# Reading an antibody interface on a Saccharopolyspora zinc finger protein

The surface this antibody Fv covers on its target, a zinc finger protein from Saccharopolyspora, is made of strands, loops and a stretch of helix, with hydrophobic and charged side chains close together. Every structure here is a computer's prediction, as is every effect on binding, and nothing has been measured.

Target sequence: MRETVYWLVGPGAKVRHAVEFAPGTFPGGQLLPTVCHRWIKVPFAGRGAAIDAITDRCHDCTDSVRPHQPCEVTWNA

Starting design: VH: EVQLVESGGGLVQPGGSLRLSCAASGFSISDYGIHWVRQAPGKGLEWVAGIQLIRSWIYYADSVKGRFTISADTSKNTAYLQMNSLRAEDTAVYYCARTLDPYDNYFAYWGQGTLVTVSS VL: DIQMTQSPSSLSASVGDRVTITCRASQFVYDDDLAWYQQKPGKAPKLLIYGADNLQSGVPSRFSGSGSGTDFTLTISSLQPEDFATYYCQQFRSKRWTFGQGTKVEIK

A model of the two together, with the target as the first chain:
């Protein structure tokens, strides 16, 4: 696992998933692999308030991240 | 037309080895998840192993970890299950299955299965 | 690991009956990680429902899925002769695929 993970919400999702890519690396709509081996889309610009309100984290991503103790950053749209 | 054809099943003694093949047509195995699911006679479905080549993700059920190896040869569009140290409880029909989309985990396409019998 | 327990293990029903099959997970399961399969004797399984409540292409509208969290349901609104089969739920939460033990639907 890389030293930093980013917690993001894909469009329509109810929880945050961890990815190993910083905001701005890929455009909205691009599929990214999560640390729990799901695929989620980079959120589109202009959804910041709704995305910021979602704070719950995927349990499977949390379990994958915990043993590695990386730097954890919230991905804001 | 998406098709999956399993082969390589047969009768083998306990402790023996067998290699199953899953020949795919109508799509590239490079793009989709390929999984092995088995069903013992008169029993339910049991997931065995999976491979996703986009990220080279490989997964095993605990019951087969260390004994079975899933692999793929993209030039032959074929996935394989190498089964070592076989036990009587490995007796089953083995299906290969492909995911619905490249990025999901639903088993939408299945072969017709190949029978593996582990018996003295 | 998440255990999936189906109820009932078997049932007998008549053509036209409403059939309900339940699947209970030992832990929380996301809707996107739940599917239902149909299997007829001597045949490979067939995907019926994905994402807990979405019908796969070619599946008749008499099939429906519902539920969330730990309790999921497959419903056949009016049983047809071709629906006598065994039904399996499946979860695939993060790197693990687990089937329920199956529910056999037989003709009465």
């Amino acid at each position: 696992m890389r030293e930093t993970v980013y917690w993001l919400v894909g469009p329509g999702a109810k929880v945050r998933h961890a990815v190993e890519f910083a905001p701005g690396t890929f455009p909205g709509g691009q599929l990214l692999p999560t640390v729990c081996h799901r695929w989620i889309k980079v959120p589109f610009a202009g959804r910041g308030a709704a995305i910021d309100a979602i704070t719950d984290r995927c349990h499977d991503c949390t379990d994958s991240v915990r043993p590695h103790q990386p730097c954890e950053v919230t991905w804001n749209a | 037309e998406v098709q999956l054809v399993e082969s390589g099943g047969g009768l083998v003694q306990p402790g023996g080895s067998l290699r199953l093949s899953c020949a795919a047509s109508g799509f590239s195995i490079s793009d989709y998840g390929i999984h092995w699911v088995r069903q013992a006679p008169g029993k339910g479905l049991e997931w065995v192993a999976g491979i996703q080549l986009i990220r080279s993700w490989i997964y095993y059920a605990d019951s087969v970890k260390g004994r079975f190896t899933i692999s793929a040869d993209t030039s032959k569009n074929t996935a394989y299950l190498q089964m070592n140290s076989l036990r009587a409880e490995d007796t089953a029909v083995y299906y290969c299955a492909r995911t619905l989309d490249p990025y999901d985990n639903y088993f939408a396409y299945w072969g017709q299965g190949t029978l593996v019998t582990v018996s003295s | 690991d998440i255990q999936m327990t189906q109820s009932p293990s078997s049932l007998s029903a008549s053509v036209g009956d409403r059939v309900t099959i339940t699947c209970r997970a030992s832990q929380f399961v996301y809707d996107d990680d739940l599917a239902w399969y149909q299997q007829k004797p001597g045949k490979a399984p067939k995907l019926l429902i994905y994402g807990a409540d979405n019908l796969q292409s070619g599946v008749p509208s008499r099939f429906s899925g519902s539920g969330s969290g730990t309790d999921f349901t497959l419903t056949i609104s009016s049983l047809q002769p071709e629906d006598f089969a065994t039904y399996y739920c499946q979860q695939f939460r993060s790197k693990r695929w687990t089937f329920g033990q199956g529910t056999k639907v037989e003709i009465k």

Residues are numbered sequentially along each chain. Binder residues carry the prefix VH or VL, and all others are the target's. At the start, VH lies against Leu31, Pro33, His37 and Trp39, while VL reaches from Cys36 and Arg38 to the helix bearing His59 and Asp60. Each round edits the current lead and is compared with it.

## The light chain and the helix

What does VL Y30F/S94N do to the starting design? Predicted binding is about the same, and the edits are not kept. VL Tyr30 touches Cys58 and hydrogen bonds to the His59 backbone, whereas phenylalanine, lacking the hydroxyl, settles against Val15, His17 and Arg38. VL Asn94 retains the backbone hydrogen bond to Asp60, and VL Lys95 gains a bond to Ser64. The exchange appears to be even.

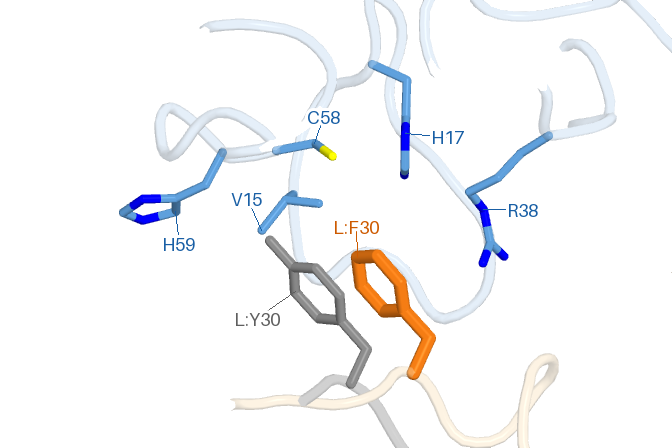
VL Y30F near Val15, His17, Arg38, Cys58 and His59, with the old side chain in gray, the new one in orange and target residues in blue. Dashes in these pictures mark polar contacts in a single prediction; the text counts only contacts that most of the models share.

How about the conservative pair VL R93K/S94T? This variant is a poorer predicted binder and is dropped. In the current lead, VL Arg93 forms a salt bridge with Asp60, and the VL Ser94 backbone bonds to the same residue. Lysine preserves the charge and threonine the hydroxyl, but the variant cannot be placed reliably on the target, so contacts offer no explanation.

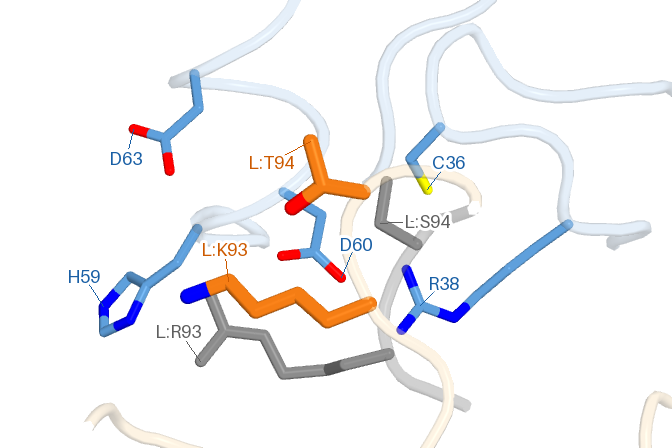
VL R93K/S94T beside Arg38, His59, Asp60 and Asp63.

What happens with VH Y103W and VL R93Y together? The modelled interface improves greatly, and this becomes the current lead. VH Trp103 offers Leu31 and Trp39 a broader ring than the tyrosine did. VL Tyr93 gives up the salt bridge but rests against Asp60 and hydrogen bonds to Asp63. Next door, VL Phe92 now contacts His37 and Arg38, with a backbone hydrogen bond to the latter, while VL Lys95 leaves Cys36. Better aromatic packing is a plausible cause, though neither edit can be credited alone.

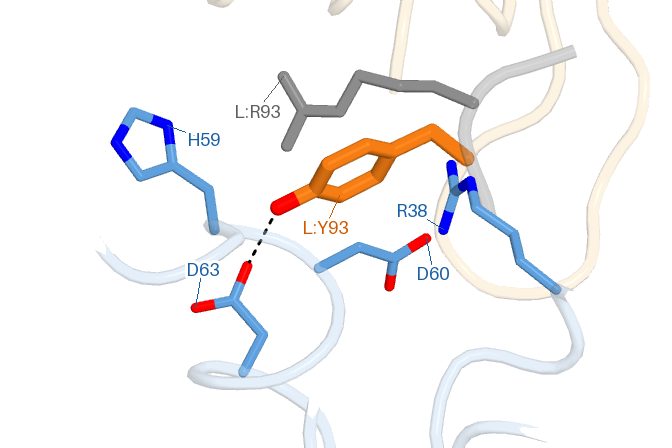
VL R93Y among Arg38, His59, Asp60 and Asp63.

## The strand from Leu31 to Trp39

How does the design respond to VH Y59F with VL F92L? The pair is predicted to weaken binding severely and is discarded. Both original residues touch His37, and VH Tyr59 also hydrogen bonds to it. One edit removes a hydroxyl and the other a ring. With no dependable model of the resulting complex, either or both could be responsible.

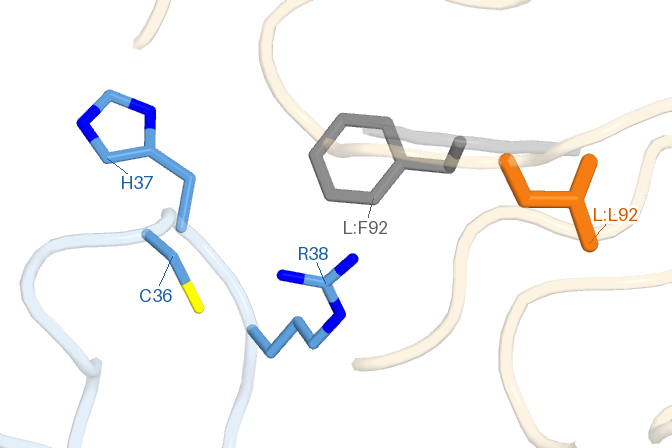
VL F92L near Cys36, His37 and Arg38, with the variant laid onto the earlier design's pose.

What does VH P102Y do by itself? It gives a better predicted binder and is carried forward. The proline makes no lasting contact with the target. Tyrosine lies against Leu31 and Trp39, and its backbone hydrogen bonds to Trp39. A large ring probably suits this spot because it covers more of the hydrophobic patch beside VH Trp103.

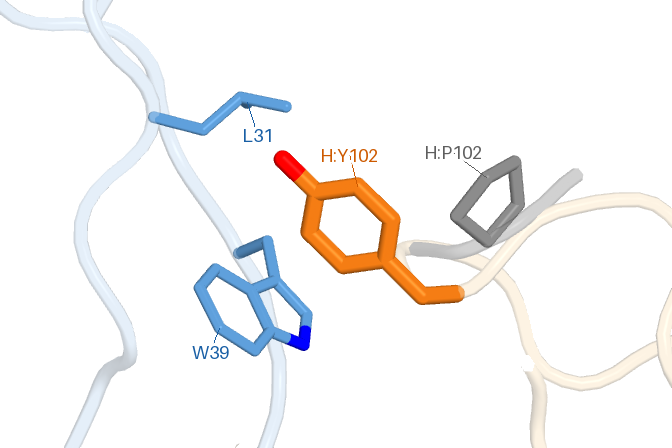
VH P102Y next to Leu31 and Trp39.

## Val15 and the neighboring loops

What comes of VL F28L/Y30W? Binding is expected to stay about level, so the current lead stands. VL Leu28 reaches His59, where the phenylalanine had no consistent contact. VL Tyr30, which now sits on Val15, becomes a tryptophan that also touches Asp56 and His59. However, VH Trp57 loses a hydrogen bond to His37. Added contacts at the rim need not bring a net gain.

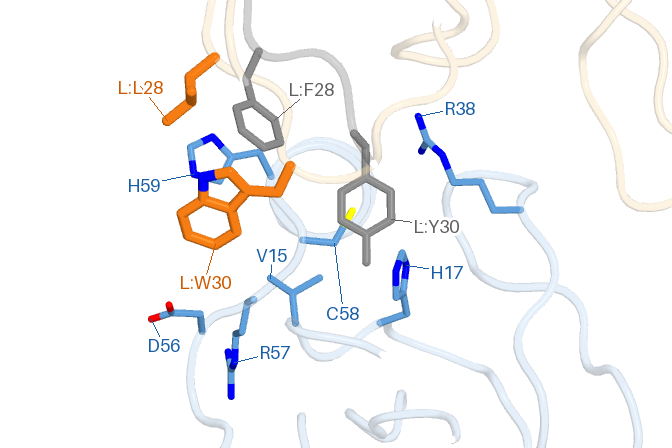
VL F28L/Y30W near Val15, Asp56, Arg57 and His59.

And VH Y102G combined with VL Y30I? The modelled interface deteriorates, and both edits are set aside. VL Ile30 still touches Val15, but glycine loses the hold VH Tyr102 had on Leu31 and Trp39. VH Trp103 also leaves Leu31, and VH Trp57 no longer bonds to His37. New contacts from VH Gln52 and VH Ile54 to Trp39, and from VL Phe28 to His59, evidently do not compensate. The missing VH ring is the likelier cause, given what adding it achieved.

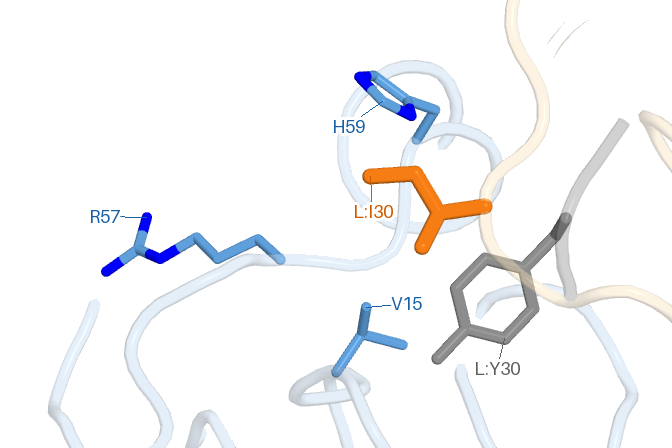
VL Y30I near Val15, Arg57 and His59, with the old binder laid onto the new pose.

## Cys36, His37 and Arg38

Where does VH Y102M with VL F92Y take us? The result is expected to be a much weaker binder and is not retained. Methionine only grazes Trp39, in place of the tyrosine's contact with both Leu31 and Trp39. VL Tyr92 keeps its interactions with Arg38 and adds a hydrogen bond to the Cys36 backbone. Meanwhile, bonds disappear from VH Trp57 to His37, and from VL Lys95 to Ser64 and the Val35 backbone. Either edit might have unsettled this network.

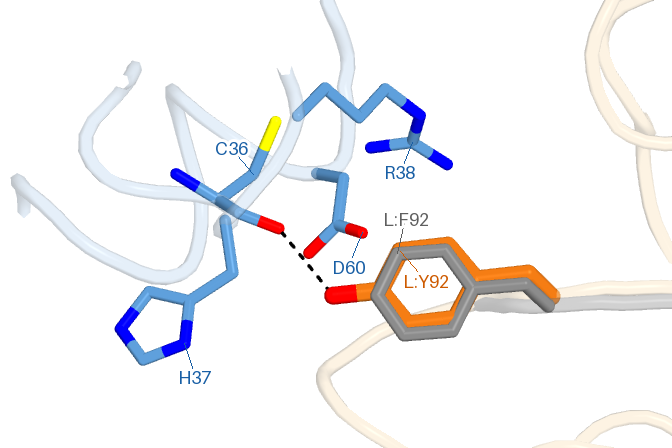
VL F92Y among Cys36, His37, Arg38 and Asp60.

What about VL F92I alone? Predicted binding weakens sharply, and the phenylalanine stays. Isoleucine preserves the backbone hydrogen bond to Arg38 but no longer packs against that residue, and VL Lys95 again loses its bonds to Val35 and Ser64. This single edit suggests that being hydrophobic is not enough here. A flat ring can lie along an arginine in a way that a short, branched side chain cannot.

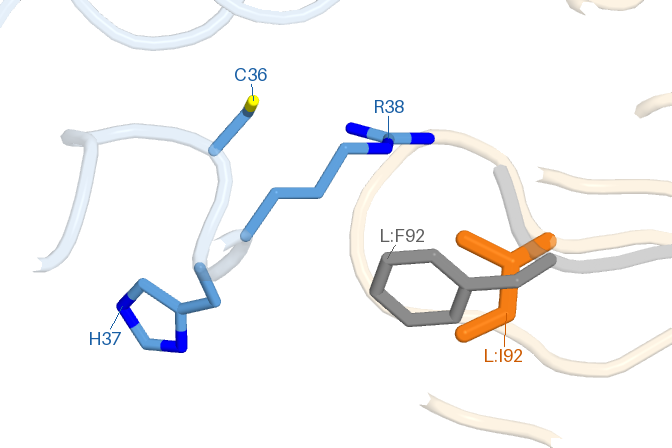
VL F92I beside Cys36, His37 and Arg38.

## The flanks at Pro33, Val15 and His17

How do VH R55M and VL Y30W fare together? They are predicted to strengthen binding, and both enter the current lead. The partners are unchanged: VH Met55 lies on Pro33 and Trp39 as the arginine did, and VL Trp30 on Val15 as the tyrosine did. Contacts alone therefore do not explain the gain. An uncharged side chain may suit the nonpolar patch better, and VL Y30W brought no gain with its earlier partner, but neither edit is tested separately.

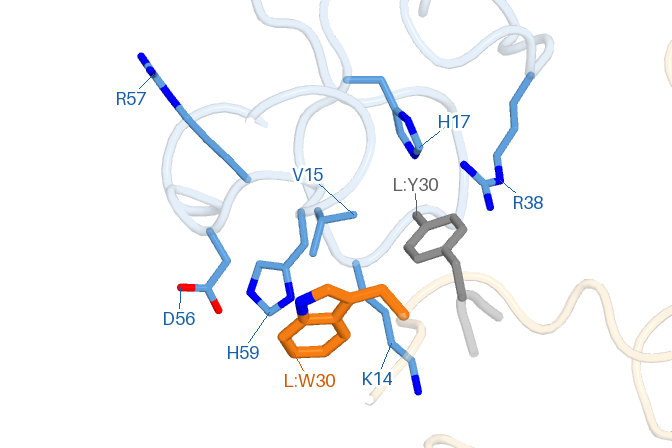
VL Y30W near Lys14, Val15, His17, Asp56 and His59.

What follows from VL D31Q/F92L? This is a far poorer predicted binder, and it goes no further. VL Asp31 hydrogen bonds to His17 in the current lead, and glutamine is longer and uncharged. Leucine again removes the ring that meets His37 and Arg38. The variant's placement is too uncertain to read, although the isoleucine result suggests the edit at VL 92 could be enough.

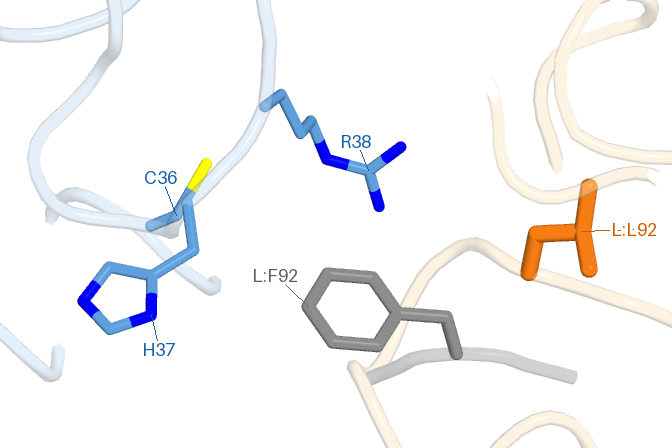
VL F92L near Cys36, His37 and Arg38.

## Around His37 and Asp60

What do the larger side chains of VH N105Y and VL F92W do? The modelled interface deteriorates badly, leaving the current lead in place. VH Asn105 only brushes His37, and tyrosine forms a hydrogen bond to its backbone. VL Trp92 still lies against Arg38, but loses the His37 contact and the backbone bond to Arg38, while VL Lys95 lets go of Ser64. The two bulky rings may crowd this region.

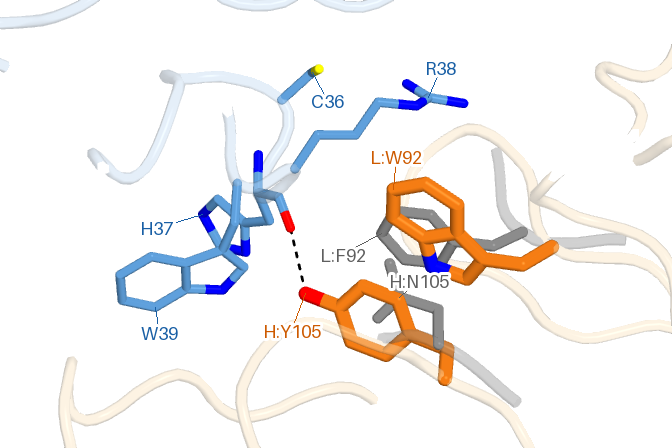
VH N105Y with VL F92W around Cys36, His37, Arg38 and Trp39.

What is the effect of VH Q52L with VL Y93S? Together they are predicted to weaken binding greatly, and neither is kept. VH 52 makes only marginal contact with Trp39 as either residue. The clearer change is at VL 93, where tyrosine rests on Asp60 and serine scarcely reaches it or Arg38. VL Ser94 gains a hydrogen bond to Asp60, which apparently cannot replace the lost packing.

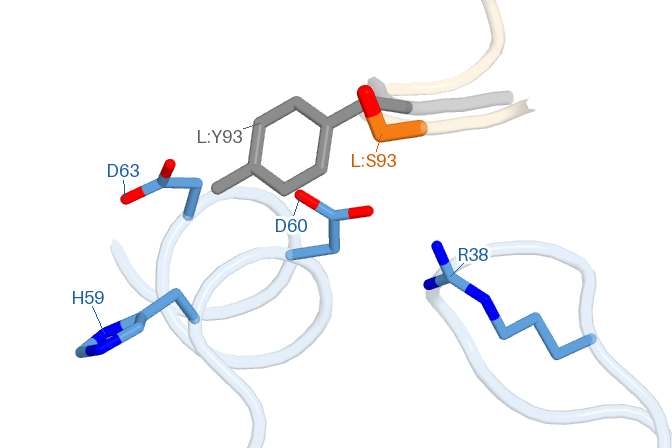
VL Y93S near Arg38, His59, Asp60 and Asp63.

How does the single edit VH Y59R turn out? It is expected to be a far weaker binder and is rejected. Tyrosine gives His37 both a ring to pack against and a hydrogen bond. Arginine can donate hydrogen bonds too, but it is flexible and charged. No trustworthy complex emerges, so a poor match to the histidine is only an inference.

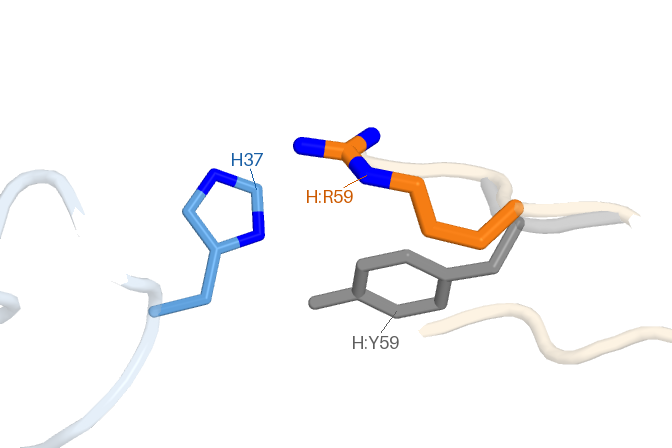
VH Y59R beside His37, with the variant laid onto the earlier design's pose.

What should we expect from VL F92Y/Y93K? The variant is a much poorer predicted binder, so the current lead holds. VL Lys93 makes a salt bridge with Asp60, VL Ser94 adds a hydrogen bond there, and VL Tyr92 bonds to the backbone of Cys36 and His37. Yet the phenylalanine's packing on His37 and Arg38 is gone, along with its backbone bond to Arg38. New polar interactions seem a poor trade for that fit.

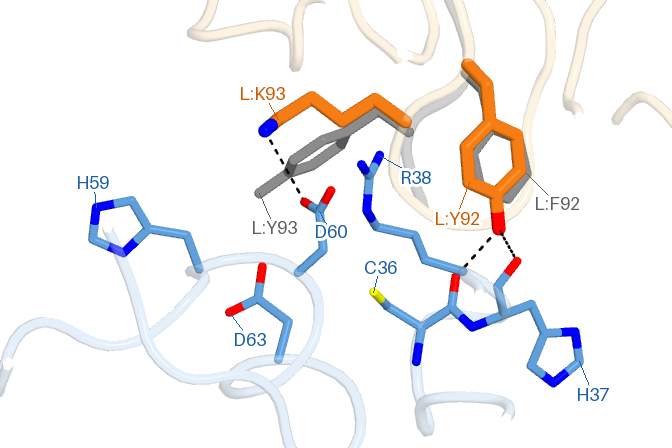
VL F92Y/Y93K among Cys36, His37, Arg38 and Asp60.

## From Val15 and His17 to His37

What happens with VL W30F/F92E? Predicted binding falls steeply, and the pair is dropped. The first edit shrinks the ring on Val15, and the second replaces the ring on His37 and Arg38 with an acid. Glutamate could in principle pair with arginine, but no convincing arrangement is found. Since phenylalanine at VL 30 was tolerated earlier, the glutamate is the stronger suspect.

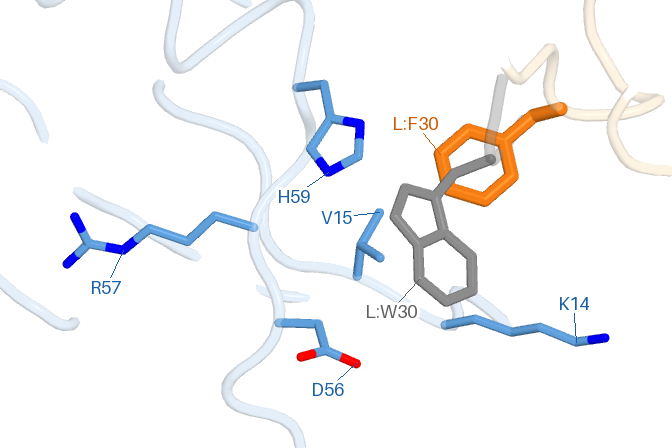
VL W30F near Lys14, Val15, Asp56 and His59, with the variant laid onto the earlier design's pose.

How does VL W30Y/D31S compare? It is expected to be a weaker binder and is not adopted. VL Tyr30 leaves Val15 for its original contact with Cys58 and bond to the His59 backbone. VL Ser31 does not maintain the aspartate's hydrogen bond to His17, and VL Phe92 slips off His37. The loop may have shifted, but the two edits' shares cannot be separated.

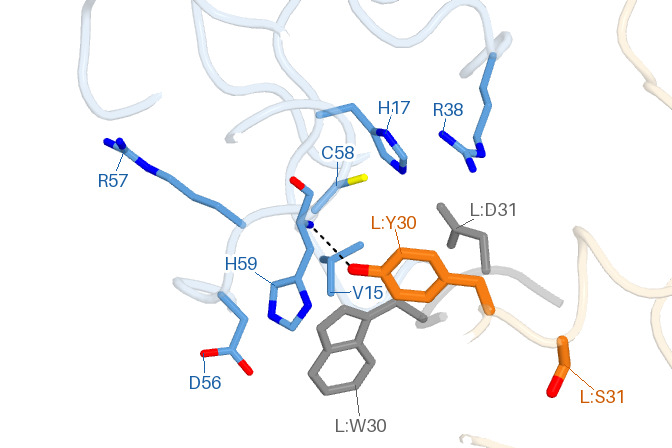
VL W30Y/D31S near Val15, His17, Cys58 and His59.

What does VH Y59S do on its own? The modelled interface deteriorates drastically, and the tyrosine remains. Serine keeps a hydroxyl but lacks the ring that packs on His37 and carries that hydroxyl within reach. The complex again cannot be modelled with confidence. Taken with the arginine result, and more tentatively the phenylalanine one, this suggests that ring and hydroxyl work together.

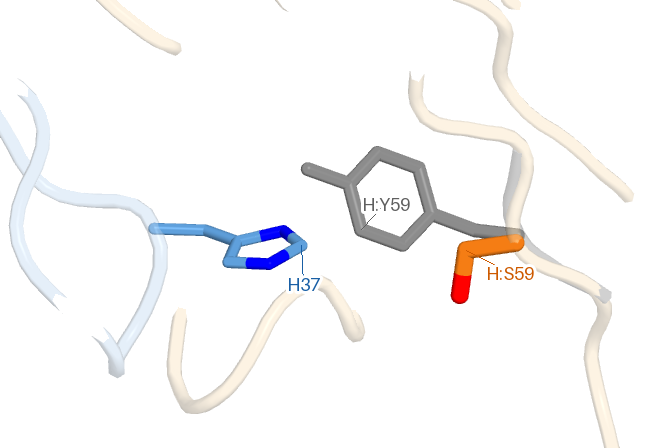
VH Y59S beside His37, with the variant laid onto the earlier design's pose.

## What this surface asks of a binder

The best design carries VH R55M/P102Y/Y103W and VL Y30W/R93Y. It is a far better predicted binder than the start, and its interface is modelled with confidence.

Final design: VH: EVQLVESGGGLVQPGGSLRLSCAASGFSISDYGIHWVRQAPGKGLEWVAGIQLIMSWIYYADSVKGRFTISADTSKNTAYLQMNSLRAEDTAVYYCARTLDYWDNYFAYWGQGTLVTVSS VL: DIQMTQSPSSLSASVGDRVTITCRASQFVWDDDLAWYQQKPGKAPKLLIYGADNLQSGVPSRFSGSGSGTDFTLTISSLQPEDFATYYCQQFYSKRWTFGQGTKVEIK

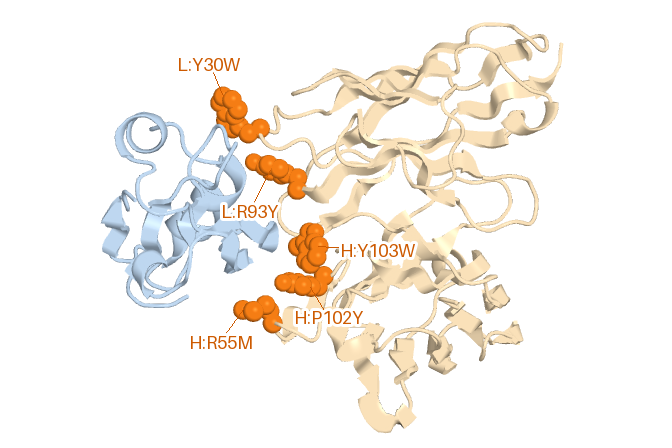
The whole final complex, with the target in pale blue, the binder in pale orange and side chains that differ from the start as orange spheres.

The predictions favor broad, largely aromatic cover over Leu31, Pro33 and Trp39, supplied by VH Met55, Trp57, Tyr102 and Trp103. Of these, only the tyrosine's benefit is shown in isolation. At His37 and Arg38 they favor an exact fit, with tyrosine at VH 59 and phenylalanine at VL 92. Every variant altering either is a much poorer predicted binder, though many carry a second edit.

Around this core, VL Asp33 pairs with Arg38, VL Asp31 bonds to His17, and VL Lys95 links Val35, His37 and Ser64. Against Asp60, the models lean toward tyrosine at VL 93, with the VL Ser94 backbone providing a hydrogen bond. VL 30 seems more tolerant of different rings, with tryptophan on Val15 in the best design.

On this evidence, avoid replacing the central rings with small, aliphatic or charged side chains, and avoid enlarging VL Phe92. The predictions do not favor an extra hydrogen bond or salt bridge when it comes at the cost of aromatic packing.